# Mutations in a nanobody designed against a Levilactobacillus brevis DUF5776 protein

The nanobody covers a surface of loops and short stretches of strand on its target, a DUF5776 domain-containing protein from Levilactobacillus brevis. Hydrophobic side chains lie there among polar and basic ones. All structures and binding outcomes described here are computed, not measured.

Target sequence: MYRDVQFTKQNRRHWYQRQPQTKRPQFVVTGYARTKAGTLRYQIHDVNHHSATDGQRGYITANSKFVMPTYYQTAPKRIKVISPHGVNAYRQINLTQKKRHYRVGTTITVKAIKSYHLTTRLVLSNGTYVTANKILVAKK

Starting nanobody: EVQLVESGGGLVQAGGSLRLFCAASGFDFDFLDSAWLRQAPGKRREWVALIDLYGNTYYADSVKDRFTISRDNAKNTVSLQMNSLKPEDTAIYFCARRDVDFRLLWGQGTQVTVSS

Predicted starting complex, target first:
Amino acid sequence: MYRDVQFTKQNRRHWYQRQPQTKRPQFVVTGYARTKAGTLRYQIHDVNHHSATDGQRGYITANSKFVMPTYYQTAPKRIKVISPHGVNAYRQINLTQKKRHYRVGTTITVKAIKSYHLTTRLVLSNGTYVTANKILVAKK
Amino acid sequence: EVQLVESGGGLVQAGGSLRLFCAASGFDFDFLDSAWLRQAPGKRREWVALIDLYGNTYYADSVKDRFTISRDNAKNTVSLQMNSLKPEDTAIYFCARRDVDFRLLWGQGTQVTVSS
């Protein structure tokens, strides 16, 4: 285990108390590793801006019961917009060329998911892209 | 390259006011949170104010009650109202905004000079 993993482990106990999905600690997956025991670990960048661990890097368990990737990794069939200012659908995978705005509370049908750099994108039936960020959208 | 553009800086007498603006040049995308930071000569860049996704605001102790961060979602801009300016507020002021991919975008900075 590395130095960053040790720090993440200390904060992991604090973060891993049982929480609803919307309150679980979140991270950006930057890679994957297996321990010598075979346990899958996410290599992470902590993105909680109001915590002591904001911006830190390390390794964390892949157990979604306590912690979850910031972006959906498999396509949900439907999402609900939970962002207080809504989300946009874009023509480009890099989330440029806004085509439509969806207000908070809107349910959207998802056709597919695609990887984009260190993130994922939800693909709608009309071919537009929406953020897969779990802070902004929730699996329904 | 995507950049934020700050404006509204300049020279002002102590006790005066300035309003800084931050716009995203050539972009129409969402931001999660936004902040103002500043760097005085010979000092490290320091955090000044932040507005989060939900509209909550946070301030460094040195500017609390004198500075107000605000966001205009329709114009996709962030502003900093700076009142009761002191010579110690003299710095280059930077806008920083985090997009939905958690990428941190920075502006080039705008100079604020407060004369005694």

Numbering is sequential along each chain. Initially, the binder's CDR1 reaches target Asn88, Lys98 and Leu136, and CDR2 rests on Pro84 and His85. CDR3 meets a patch including Tyr71, Arg121 and Asn133. Each variant is made from, and compared with, the best design so far, called the incumbent.

## 1. F31W+V100M

The F31W+V100M variant is predicted to bind more weakly than the starting design. In CDR1, Phe31 only grazes target His85. In CDR3, Val100 contacts target Thr131 and Leu136 and forms backbone hydrogen bonds to Tyr71 and Asn133. The variant has no reliable placement, and either larger side chain could be responsible.

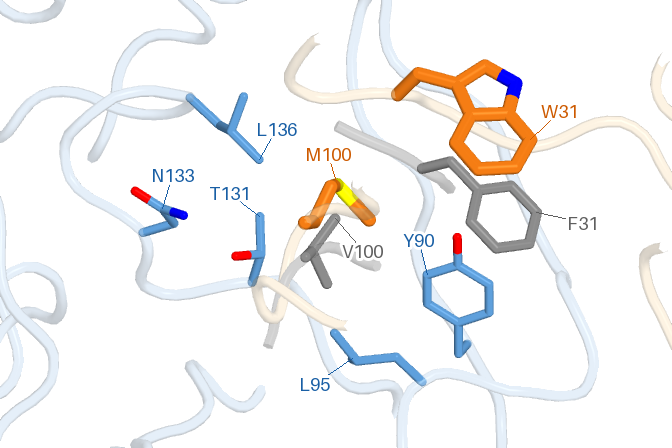
F31W+V100M near target Tyr90, Leu95, Thr131, Asn133 and Leu136, with old side chains gray, new ones orange and target residues blue. Each close-up shows one of several predicted models, with close polar atoms joined by dashes; the text follows the consensus of the predictions, so the two can differ.

## 2. L53I

With L53I, predicted binding deteriorates sharply. Leu53 in CDR2 lies against target Pro84 and His85. Isoleucine is equally large but branches closer to the backbone, and the resulting complex is too uncertain for its contacts to explain the loss.

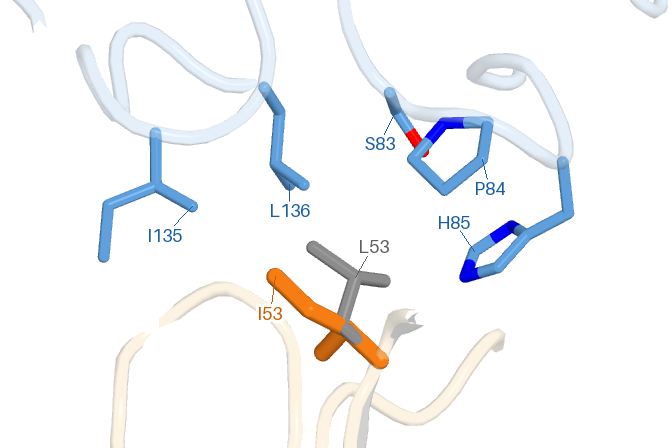
L53I, overlaid on the earlier pose, near target Pro84, His85 and Ile135.

## 3. F29P

After F29P, the binder is expected to hold the target more tightly. Phe29 in CDR1 brushes target Tyr90 and Leu95, and proline is similarly peripheral, beside Asn88 and Tyr90. The binder moves, however, and its Asp30 gains a hydrogen bond to the backbone of target Asn88. Proline may help by restraining the loop. This variant becomes the incumbent.

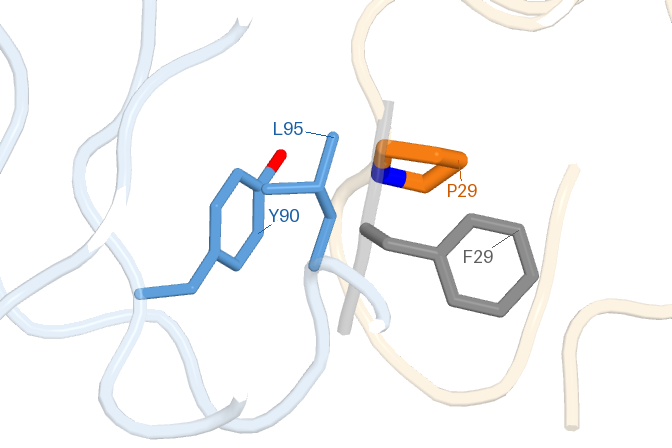
F29P beside target Tyr90 and Leu95.

## 4. L50F+L53W

L50F+L53W greatly hinders predicted binding. In CDR2, Leu50 contacts target His49, while Leu53 sits against Pro84 and His85 and makes a backbone hydrogen bond to the latter. With both aromatic replacements, no dependable complex emerges. Crowding is plausible, but cannot be assigned to either mutation.

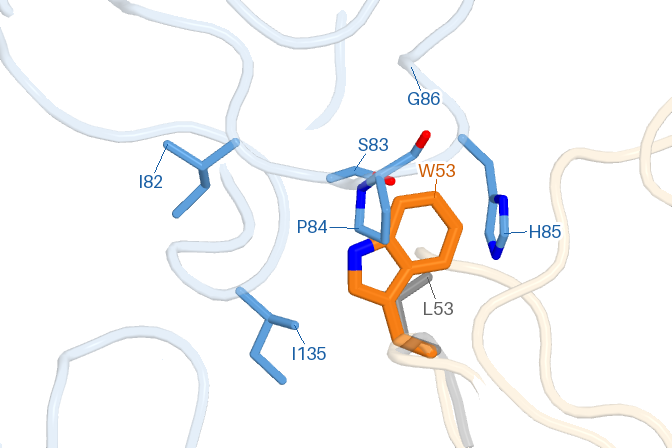
L53W, overlaid on the earlier pose, near target Pro84, His85 and Ile135.

## 5. D28L

D28L causes a large drop in predicted affinity. Asp28 in CDR1 forms a salt bridge with target Lys98 and backbone hydrogen bonds to Asn88 and Tyr90. Leucine cannot pair with the lysine's charge, which may be why the variant finds no well-defined position.

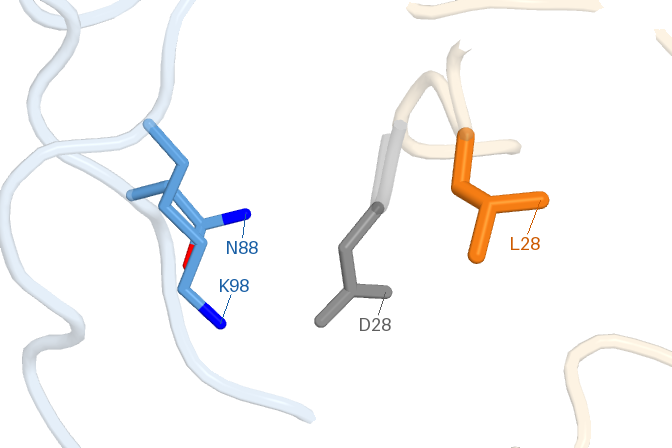
D28L near target Asn88 and Lys98.

## 6. L53F

The L53F variant shows much poorer predicted binding. It replaces the leucine against target Pro84 and His85, and its placement is uncertain. Here the aromatic substitution stands alone, suggesting that a rigid ring fits this site badly.

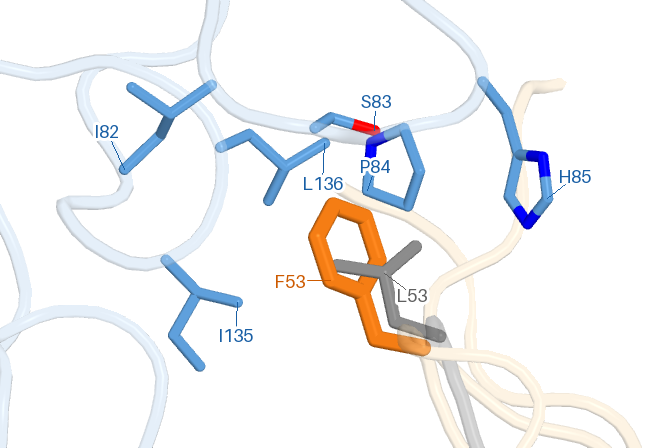
L53F, overlaid on the earlier pose, near target Pro84, His85 and Ile135.

## 7. D28M

For D28M, computed binding is weaker than the incumbent's. The binder repositions, and methionine merely skims target Tyr90, without aspartate's hydrogen bonds or salt bridge to Lys98. Both hydrophobic replacements thus suggest that the acidic side chain supports this arrangement of CDR1.

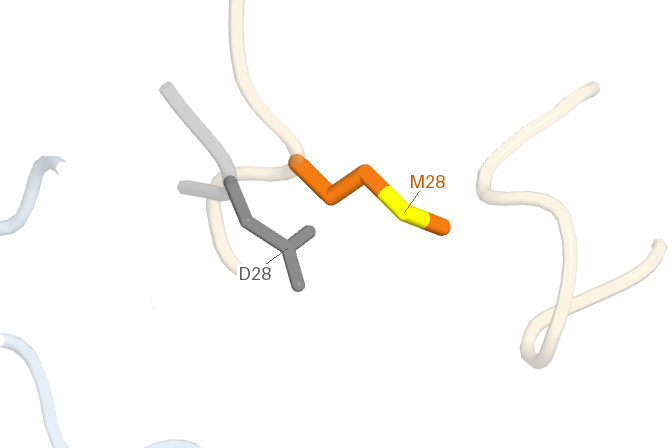
D28M, with the old binder overlaid on the new pose and no target residue close enough to draw.

## 8. L53I+Y58N

With L53I+Y58N, predicted binding improves, and both CDR2 mutations are carried forward. Ile53 retains the side-chain contacts with target Pro84 and His85 and adds Ile135, though leucine's backbone hydrogen bond is gone. Neither Tyr58 nor Asn58 touches the target consistently. As the binder resettles, its Leu32 gains target Ile135, its Phe102 loses that residue, and framework Leu37 and Arg45 meet target Tyr16.

L53I alone was strongly unfavorable before F29P, so its effect appears to depend on context. Neither mutation can be credited separately.

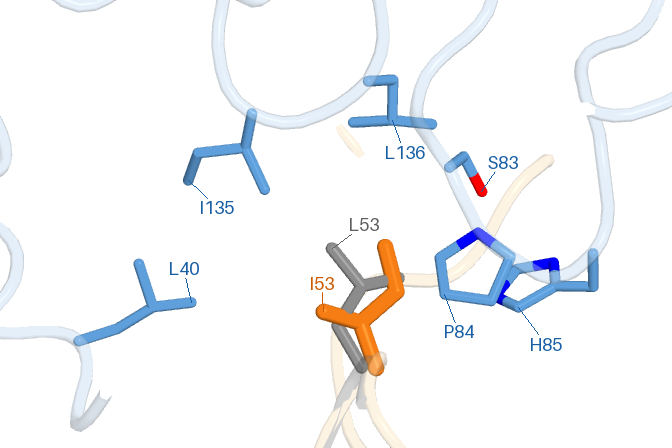
L53I, with the old binder overlaid on the new pose, near target Pro84, His85, Ile135 and Leu136.

## 9. F27L

After F27L, the modelled binder grips the target far more loosely. Phe27 in CDR1 leans on target Thr96, whereas leucine makes no lasting contact and the nanobody binds in a different orientation. The broad ring may support the loop as well as the interface.

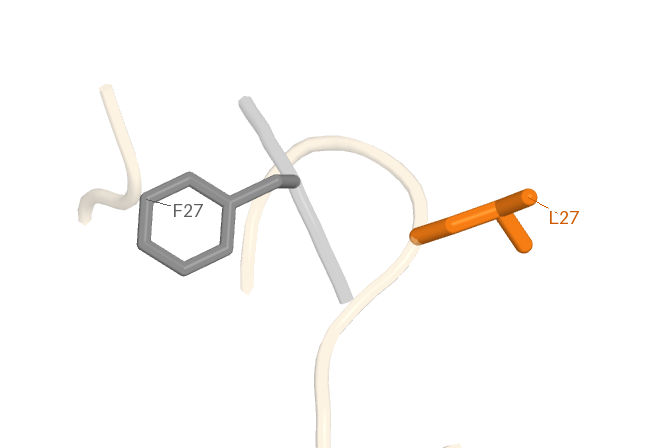
F27L, with the old binder overlaid on the new pose and no target residue close enough to draw.

## 10. P29V

P29V is predicted to hinder binding severely. Pro29 has only a glancing contact with target Tyr90, yet valine leaves the complex poorly defined. Since proline also outperforms phenylalanine, its constraint on the backbone probably matters more than that contact.

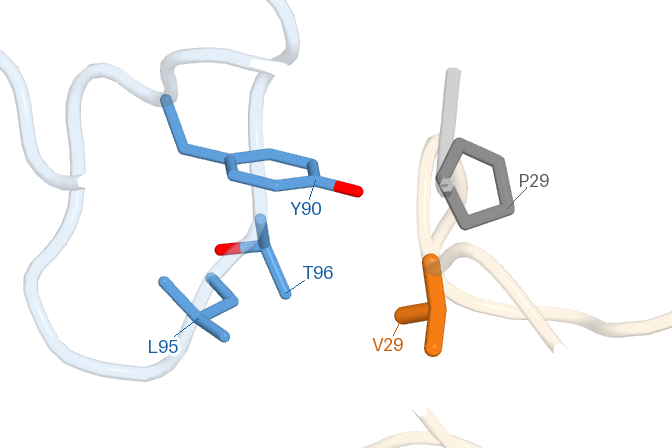
P29V near target Tyr90, Leu95 and Thr96.

## 11. D101E

D101E strongly reduces computed affinity. Asp101 in CDR3 touches target Thr119 and forms a salt bridge with Arg121. Glutamate keeps the charge but adds a methylene, and no credible placement results. The site seems to require the shorter reach.

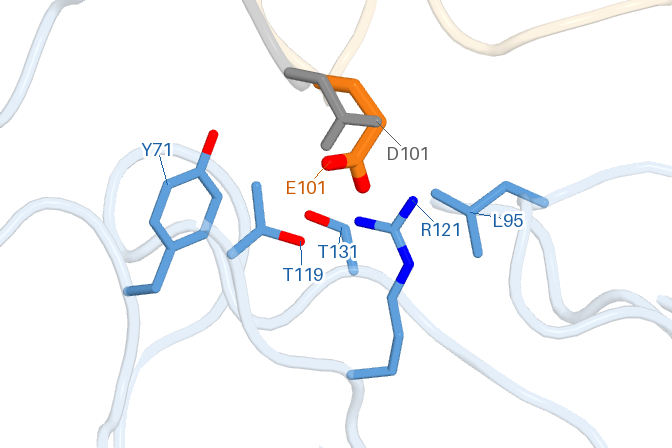
D101E, overlaid on the earlier pose, near target Thr119 and Arg121.

## 12. L50T

The L50T variant shows essentially unchanged predicted binding and is not retained. In the incumbent, Leu50 rests against target Trp15. Threonine instead contacts target Phe7 and hydrogen-bonds to its backbone, apparently an even exchange.

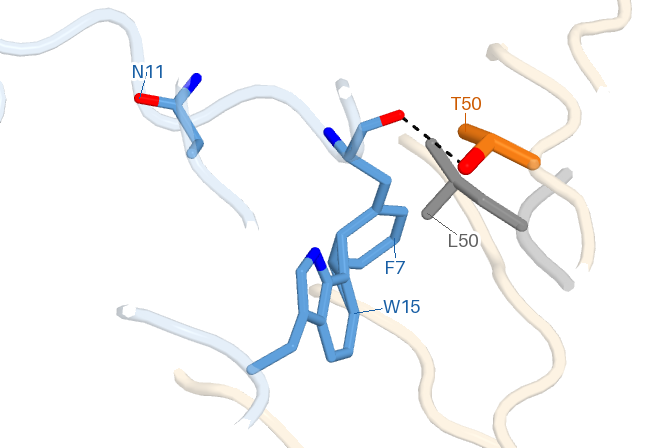
L50T near target Phe7, Asn11 and Trp15.

## 13. F102W

The F102W variant's predicted binding is weaker than the incumbent's. Phe102 in CDR3 contacts target Val29, Tyr42 and Thr70, while tryptophan meets Val47, Thr70, Tyr71 and Ile135. The displaced binder brings its Arg98 against target His49, but its Ala35 loses Trp15, and its Leu37 and Arg45 lose Tyr16. The larger ring may cost more elsewhere than it gains locally.

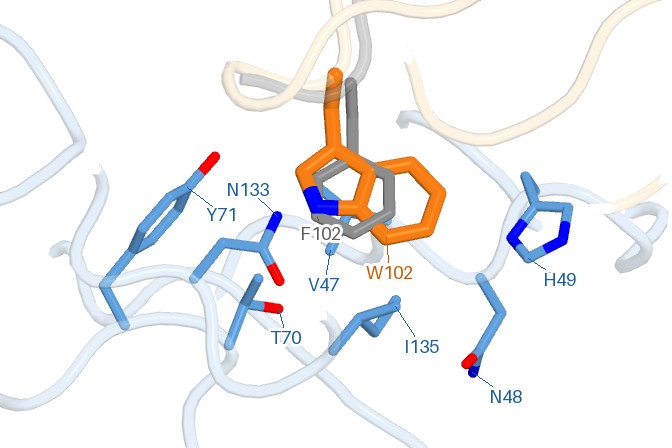
F102W, with the old binder overlaid on the new pose, near target Val47, Thr70, Tyr71 and Ile135.

## 14. L50G

With L50G, predicted binding falls steeply. Leucine's contact with target Trp15 disappears, and glycine only just reaches His50. The binder slips, separating its Tyr54 from target Leu40. Because threonine is tolerated, the likely problem is losing the side chain altogether, which may also loosen the backbone.

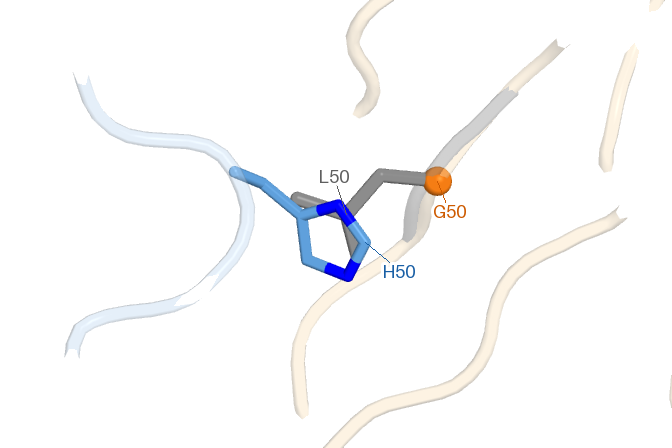
L50G, with the old binder overlaid on the new pose, near target His50.

## 15. D33A

After D33A, the binder is predicted to hold on more tightly, and the mutation is kept. Asp33 in CDR1 lies against target Trp15, whereas alanine lightly touches His49. The binder moves so that its Pro29 contacts target His85, Gly86 and Val87. Its Asp28 gives up the backbone hydrogen bonds to Asn88 and Tyr90 and the contact with Lys98. Removing the charge at position 33 may allow a closer CDR1 fit that outweighs these losses.

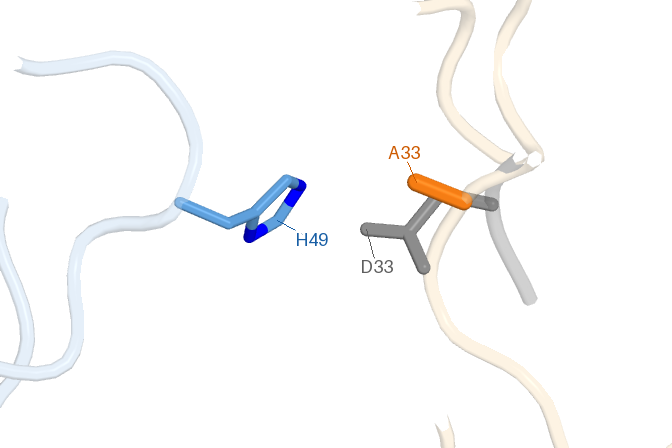
D33A, with the old binder overlaid on the new pose, near target His49.

## The best design and what the target favors

The best design is F29P+D33A+L53I+Y58N. Its predicted binding is far stronger than that of the start, and its interface is modelled with confidence.

Final nanobody: EVQLVESGGGLVQAGGSLRLFCAASGFDPDFLASAWLRQAPGKRREWVALIDIYGNTNYADSVKDRFTISRDNAKNTVSLQMNSLKPEDTAIYFCARRDVDFRLLWGQGTQVTVSS

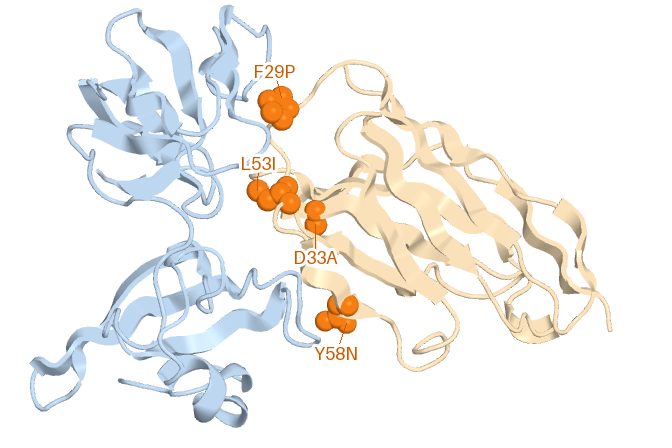
The final complex, with the target pale blue, the binder pale orange and side chains that differ from the start as orange spheres.

In CDR1, the predictions favor Phe27 and Pro29, which both meet target His101. The proline also covers the stretch from His85 to Asn88, beside binder Asp30, which hydrogen-bonds to Asn88 and Tyr90. Alanine is preferred to aspartate at binder position 33.

In CDR2, the favored design sets aliphatic Ile53 against target Ser83 to His85, Ile135 and Leu136. Isoleucine succeeds only alongside Pro29 and Asn58, and the latter now hydrogen-bonds to the backbone of target His50. Binder Tyr54 bonds to the backbone of Ile82 and Ile135. Position 50 needs a side chain, with leucine or threonine serving.

In CDR3, Arg98 and Asp101 form salt bridges with target Asp54 and Arg121, respectively. Val100 supplies backbone hydrogen bonds to Tyr71 and Asn133, and Phe102 lies against Val47, Thr70 and Tyr71.

The predictions argue against leucine at binder position 27, valine at 29, glycine at 50, aromatic rings at 53, glutamate at 101 and tryptophan at 102. They also disfavor hydrophobic replacements for Asp28, although these are tested only while it pairs with target Lys98.